Mutations in a minibinder against a PepSY-like protein from Saprospira

The target is a beta-lactamase-inhibitor-like, PepSY-like domain-containing protein from Saprospira. Its modelled binding site lies mostly on beta strands and presents a mixture of aromatic, aliphatic, polar and acidic side chains.

Target sequence: MKYLFFLLLLALSSPSWAQRTANIAPHKLPKKVQTAFETKYPQAQVKQAIWQEVDSSYQGQFWDEANGIYVLAYFDELGKWLKSEMEVDPSSFTLAIKRFLEKEYADRTISYVLATQHPLGHYTYWIVLENETEILSLELDAYAKILYQEVEQIQIKAGEGLRP

The starting binder has 69 residues and meets the target with its first and third helices.

Starting binder sequence: MNATEIQKEVISYNIDYDDEVELGKIVYKRIVEENPDFSEEEVEETLSLTLQGLKYYYRVKKKREKRNQ

Predicted starting complex, target first:
Amino acid sequence: MKYLFFLLLLALSSPSWAQRTANIAPHKLPKKVQTAFETKYPQAQVKQAIWQEVDSSYQGQFWDEANGIYVLAYFDELGKWLKSEMEVDPSSFTLAIKRFLEKEYADRTISYVLATQHPLGHYTYWIVLENETEILSLELDAYAKILYQEVEQIQIKAGEGLRP
Amino acid sequence: MNATEIQKEVISYNIDYDDEVELGKIVYKRIVEENPDFSEEEVEETLSLTLQGLKYYYRVKKKREKRNQ
Repeated sequence: MKYLFFLLLLALSSPSWAQRTANIAPHKLPKKVQTAFETKYPQAQVKQAIWQEVDSSYQGQFWDEANGIYVLAYFDELGKWLKSEMEVDPSSFTLAIKRFLEKEYADRTISYVLATQHPLGHYTYWIVLENETEILSLELDAYAKILYQEVEQIQIKAGEGLRP
Repeated sequence: MNATEIQKEVISYNIDYDDEVELGKIVYKRIVEENPDFSEEEVEETLSLTLQGLKYYYRVKKKREKRNQ
């Protein structure tokens, strides 16, 4: 009986090939990526960032001392800056976003906000909001246009809270 | 070991942590074990930076997973 081969075939057929992430040492980064990072973030150090290679792109997570936050910067293999993500305070919202949230979601608490800076200078905002029963994940542009929305129900378990 | 190195280690466990208290205990233990000569201030600073980085990493990872579904 060769049941082991059937298990291997099932494992090989899994849809796990969508995106590969691998840690990369800073000195193994393409020089164009190192230069682009130093140009974009002259106060940061390439060696003090956590680098991952995802397909043909490179992602560096670093501590931004000036703002007291982490930033994740994305570059292609040719050193083109693709975008940066950062956790921001709700005070960073545009007036449009602030008014939209006050009108539509006044009964929810903001858990955290990720802002994405795009190359043409615009921002998009990933906003996680909660009430007693639901987690709302909301992505808005600077004009409060909804780009993405997902609602997740909060599961209540006695003493065990390991939830994604 | 500094905050960056501990973050890399914890990320390599390939476990999704969403309980801040549990993550804090794991990270604190690793800091103290790897840095027996750290002062209380150095431990606390390293813990704060490491937890901020790990929390941020998992939040970005969760965003990607939702947006890529």

All structures and changes in binding described here come from computation, and none has been checked by experiment. Each design carries one binder mutation and is compared with the baseline, the best sequence up to that point.

Design 1 makes the mutation Q7Y in helix 1, where the glutamine rests against target I50 and Y70 and hydrogen-bonds to target Q61 and Y70. The change is predicted to be deleterious and is not kept. Tyrosine preserves the contacts with I50 and Q61 but loses those with Y70, perhaps because its rigid ring fits this space poorly.

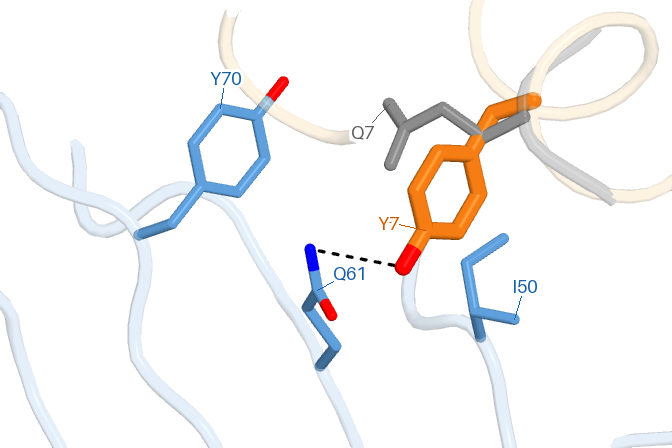
Q7Y beside target I50, Q61 and Y70, with the old side chain in gray, the new one in orange and target residues in blue. The close-ups each come from a single predicted structure, whose polar contacts are dashed; the text counts only contacts that most of the models share.

Design 2, T4V, replaces a helix 1 threonine that lies against target I50. The predicted effect is neutral, so the baseline stands. Valine only grazes target Q48 and I50, suggesting that neither the hydroxyl nor close packing at this position contributes much.

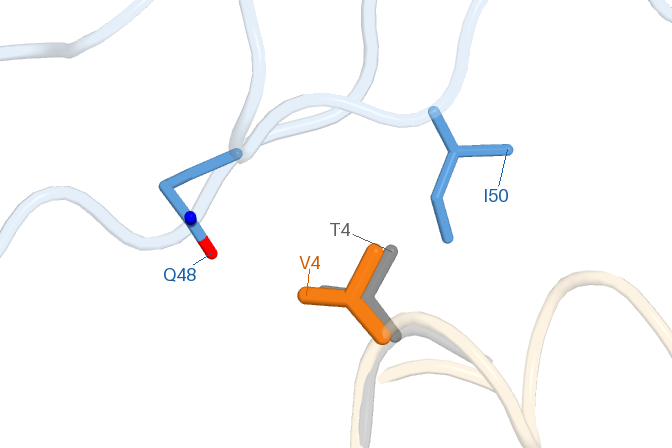
T4V with target Q48 and I50.

Design 3 introduces K63L in helix 3. The lysine forms a salt bridge with target E85, hydrogen-bonds to target T116 and lies along target L114 and W126. This mutation is predicted to be deleterious, and K63 stays. Leucine retains only the W126 contact, while binder Y56, K66 and R67 also lose interactions. A purely hydrophobic side chain probably cannot replace an amine in this acidic patch.

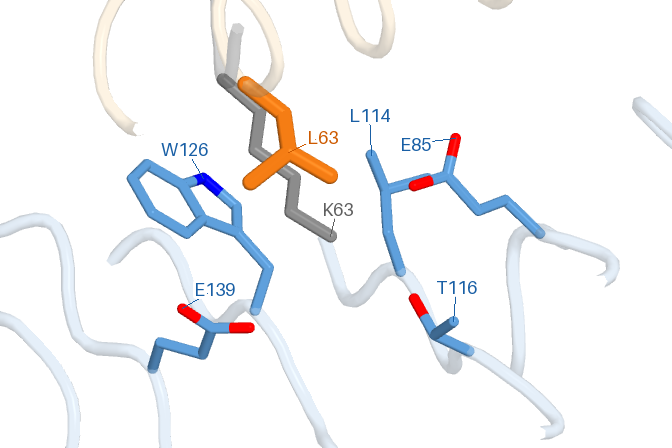
K63L among target E85, L114, T116, W126 and E139.

In design 4, Q52N shortens a helix 3 side chain that touches target W63 and Y70. It is predicted to be neutral and is not adopted. Asparagine reaches only Y70. Binder Q7 loses its hydrogen bonds and binder L49 leaves target W63, but the backbone of binder G53 gains a hydrogen bond to target Y70, which may partly compensate.

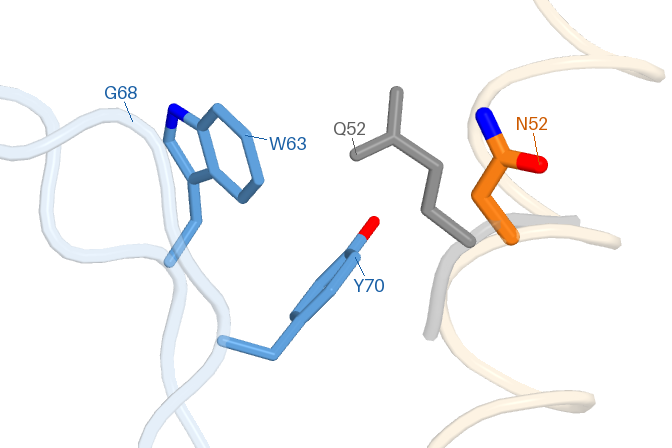
Binder mutation Q52N near target W63, G68 and Y70.

Design 5 places K66P near the end of helix 3. On the target, the lysine contacts W126, hydrogen-bonds to S137, makes a backbone hydrogen bond with Y148 and pairs with E150 and E152. The prediction is strongly deleterious, leaving the baseline unchanged. Proline has no stable target contact, and the binder shifts position. The loss of charge pairing and proline's tendency to disrupt helices are both plausible causes.

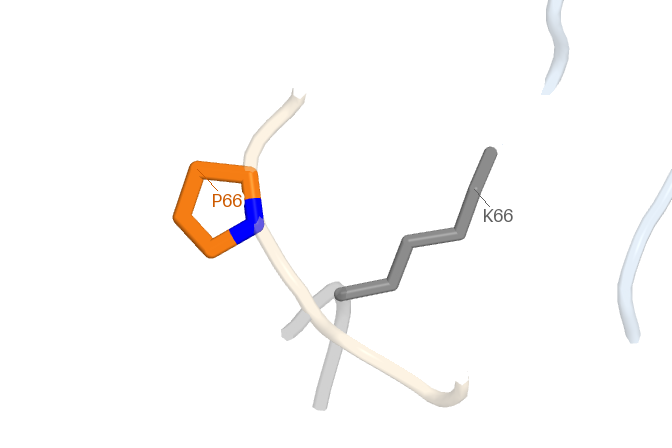
K66P, with the old binder laid onto the new pose and no target residue close enough to draw.

Design 6, K66R, alters the same lysine beside target W126, E150 and E152. This exchange is predicted to be neutral, and lysine remains. Arginine reproduces the contacts except for the salt bridge to E150, against which it still packs. Either long, positively charged side chain appears to suit the position.

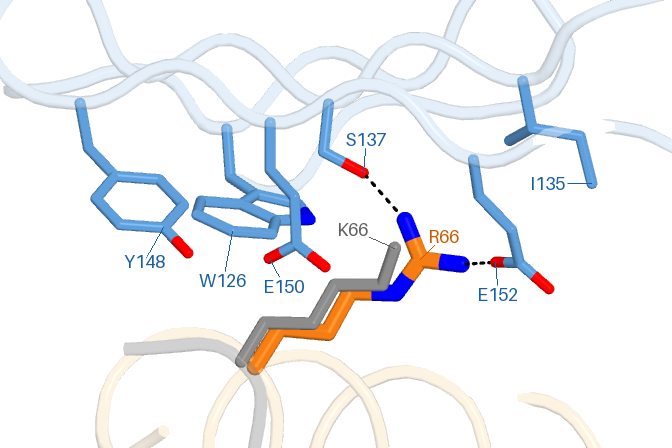
K66R with target W126, S137, Y148, E150 and E152.

Design 7 makes Y56R in the middle of helix 3. The tyrosine nestles among target Q61, Y70, V71, L72, M86, E87 and L114 and hydrogen-bonds to the target backbone at L72 and E85. The mutation is predicted to be strongly deleterious and is discarded. The binder can no longer be placed reliably, so new contacts cannot be assigned. A likely cause is the cost of burying a charge in a largely hydrophobic pocket.

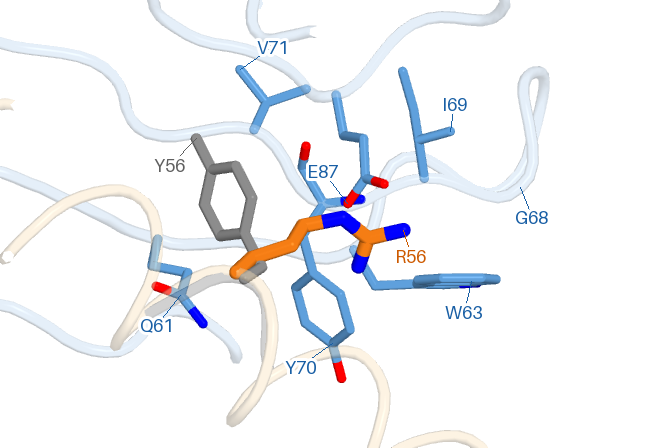
Y56R laid onto the earlier design's pose, with target Q61, W63, Y70, V71 and E87.

Design 8, Q7V, returns to the glutamine that contacts target I50, Q61 and Y70. A neutral effect is predicted, and the baseline is retained. Valine touches only I50, which suggests that the glutamine's hydrogen bonds are dispensable or can be offset by hydrophobic packing.

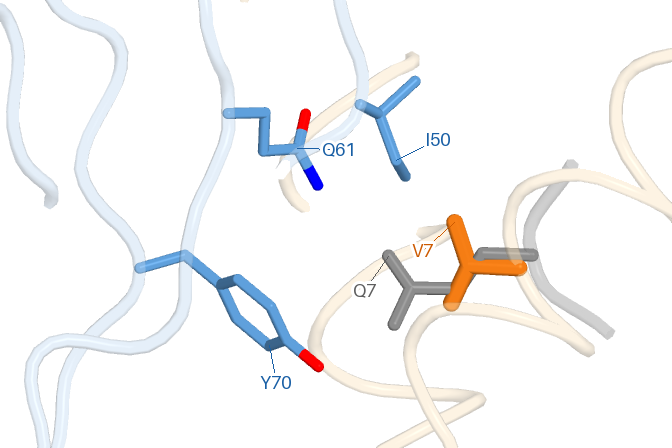
Q7V beside target I50, Q61 and Y70.

In design 9, K63N replaces the lysine that pairs with target E85 and contacts target L114, T116 and W126. It is predicted to be deleterious and is set aside. Asparagine hydrogen-bonds to target Y112 and W126 and still packs against the latter, but the salt bridge is gone, as is that between binder K66 and target E150. Together with K63L, this points to a need for length and positive charge.

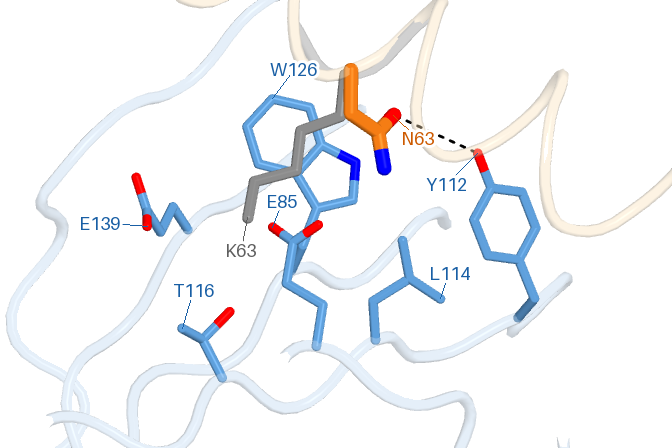
K63N among target E85, Y112, L114, T116 and W126.

Design 10 introduces K62W at a helix 3 position that only brushes target E152. The outcome is predicted to be neutral, so K62 stays. Tryptophan settles against target W126, the binder shifts, and binder K63 gains a salt bridge to target E139. The contacts do not explain why these additions bring no predicted gain.

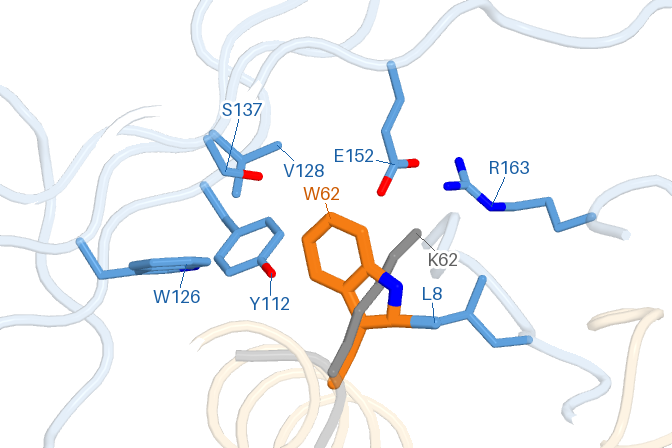
K62W with nearby target residues including Y112, W126 and E152.

Design 11, Q7I, again replaces the glutamine that packs against target I50 and Y70 and hydrogen-bonds to target Q61 and Y70. The mutation is predicted to be beneficial, and this design becomes the baseline. Isoleucine contacts only I50, as valine does, so the contacts alone do not distinguish them. Its extra carbon may bury more hydrophobic surface without the bulk of tyrosine.

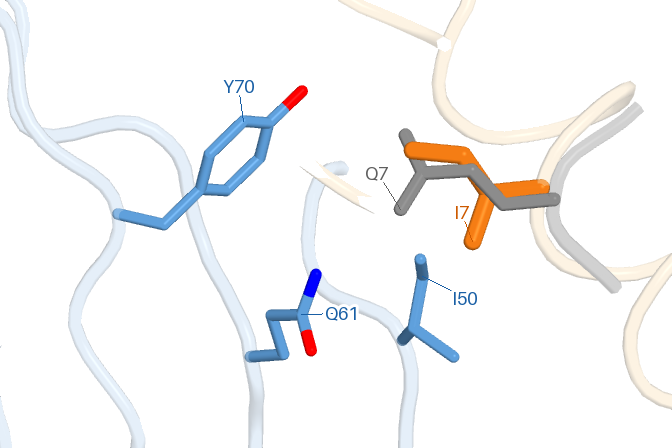
Q7I beside target I50, Q61 and Y70.

Design 12 adds G53S to the Q7I baseline. This helix 3 glycine hydrogen-bonds through its backbone to target Q61. The addition is predicted to be strongly deleterious and is dropped. Serine keeps that bond, adds another to Q61 and touches target Y70. However, binder L49 and Q52 both lose target W63, and L49 loses its backbone hydrogen bond with Y70. Even a small side chain may prevent the helix from seating closely here.

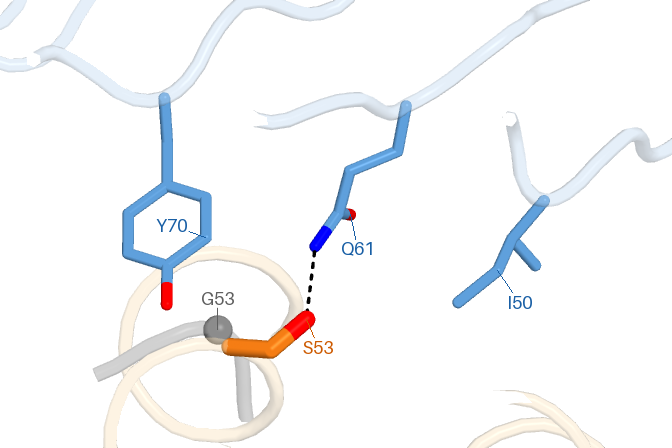
G53S with target I50, Q61 and Y70.

In design 13, R67Q changes a helix 3 arginine that lies against target W126 and Y148 and forms a salt bridge with target E139. It is predicted to be neutral and is not carried forward. Glutamine keeps the W126 contact and hydrogen-bonds to E139, so a charge seems unnecessary at this position.

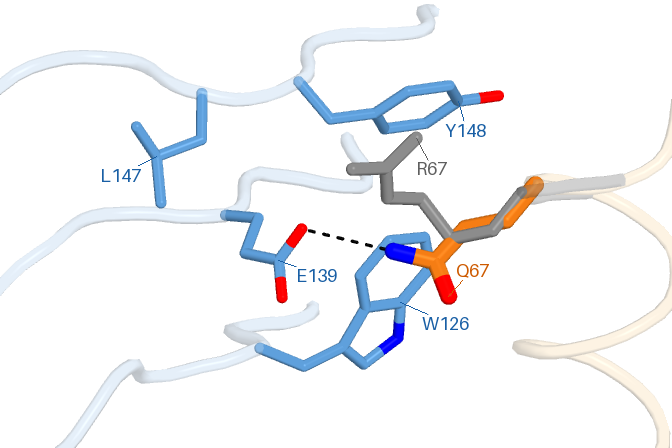
R67Q near target W126, E139, L147 and Y148.

Design 14 makes R59W in helix 3, where the arginine pairs with target E87 and leans on target Y112. The predicted effect is deleterious, and the baseline holds. Tryptophan touches both residues but cannot form the salt bridge, whose loss is the probable cost.

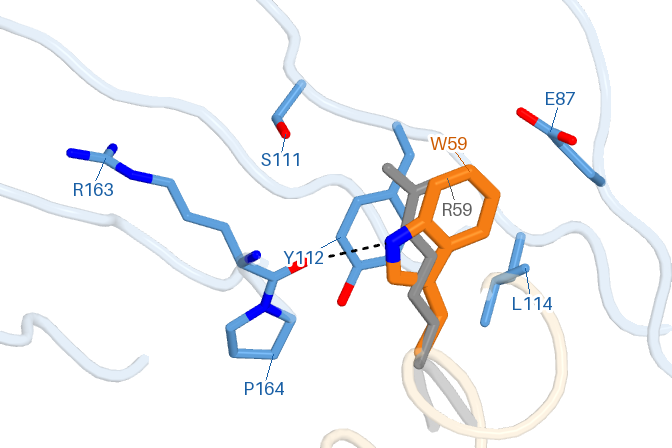
R59W with target E87, Y112 and L114.

Design 15, Y56L, replaces the tyrosine that fills the pocket around target Y70, V71, L72 and M86 and hydrogen-bonds to the target backbone. It is predicted to be beneficial and joins Q7I in the baseline. Leucine keeps these packing partners while giving up the hydrogen bonds and the contacts with target Q61, E87 and L114. Helix 1 engages further: binder I7 reaches target Y70, binder I11 meets target I50, and binder K8 gains a backbone hydrogen bond with target N23. Binder L49, Q52 and R64 lose some interactions. Given the result with arginine, the pocket seems to prefer an uncharged, hydrophobic occupant, and a compact one may let the binder settle better.

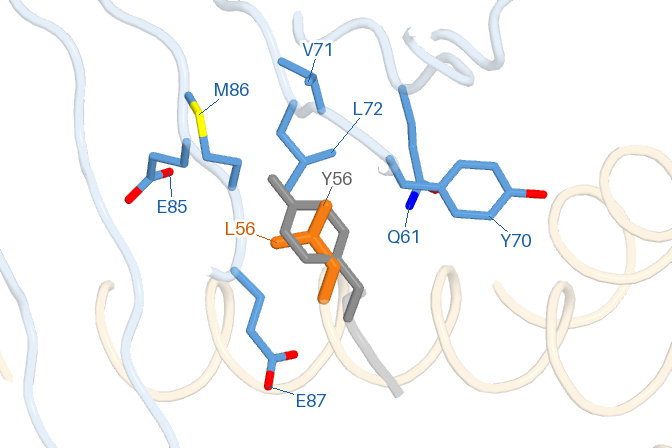
Y56L among target Q61, Y70, V71, L72, E85, M86 and E87.

Design 16 reverses a charge in helix 1 with K8E. The lysine touches target I50 and has the backbone hydrogen bond with target N23. The reversal is predicted to be neutral and is not kept. Glutamate preserves both interactions, which presumably do not depend on charge, and binder T4 gains a hydrogen bond to target Y70.

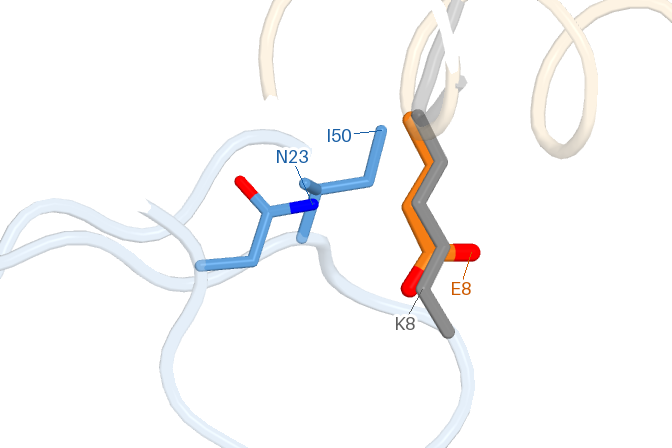
K8E beside target N23 and I50.

Design 17, Y28K, changes a helix 2 tyrosine with no persistent target contact. The prediction is neutral, and the baseline is unchanged. Lysine likewise makes no lasting contact, consistent with a position outside the interface.

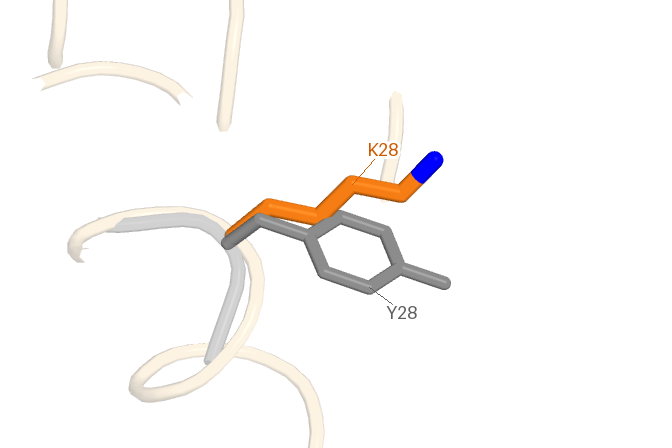
Y28K, with the old binder superimposed on the new pose and no target residue near enough to show.

The best design overall is design 15, which carries Q7I and Y56L. Its predicted binding is far better than that of the starting binder, and its interface is modelled with confidence.

Final binder sequence: MNATEIIKEVISYNIDYDDEVELGKIVYKRIVEENPDFSEEEVEETLSLTLQGLKLYYRVKKKREKRNQ

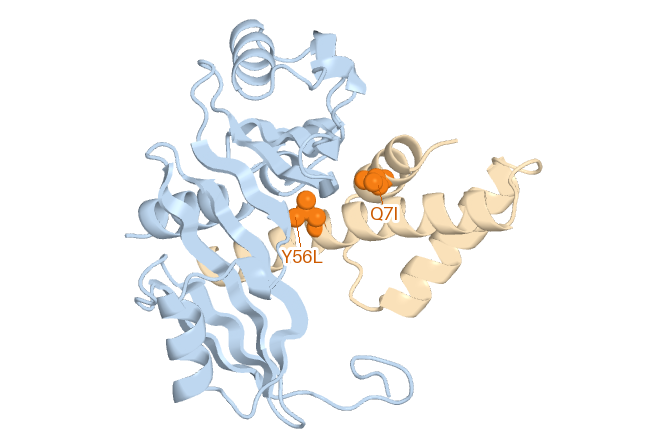
The whole final complex, with the target in pale blue, the binder in pale orange and the side chains changed by Q7I and Y56L as orange spheres.

The predictions favor a binder whose third helix spans a hydrophobic patch and an acidic one, supported by helix 1. At the hydrophobic patch they favor medium-sized aliphatic side chains: leucine at binder position 56 against target Y70, V71, L72 and M86, and isoleucine at position 7 against target I50 and Y70. Nearby, glycine is preferred to serine at position 53. At the acidic patch they favor long, positively charged side chains, with binder R59 facing target E87, binder K63 facing target E85 and E139, and lysine or arginine at position 66 facing target E150 and E152. Binder positions 4, 8, 28, 52, 62 and 67 each tolerate the one substitution tried. The predictions argue against tyrosine at 7, added bulk at 53, arginine at 56, proline at 66 and removal of the positive charge at 59 or 63, even when the replacement offers new hydrogen bonds.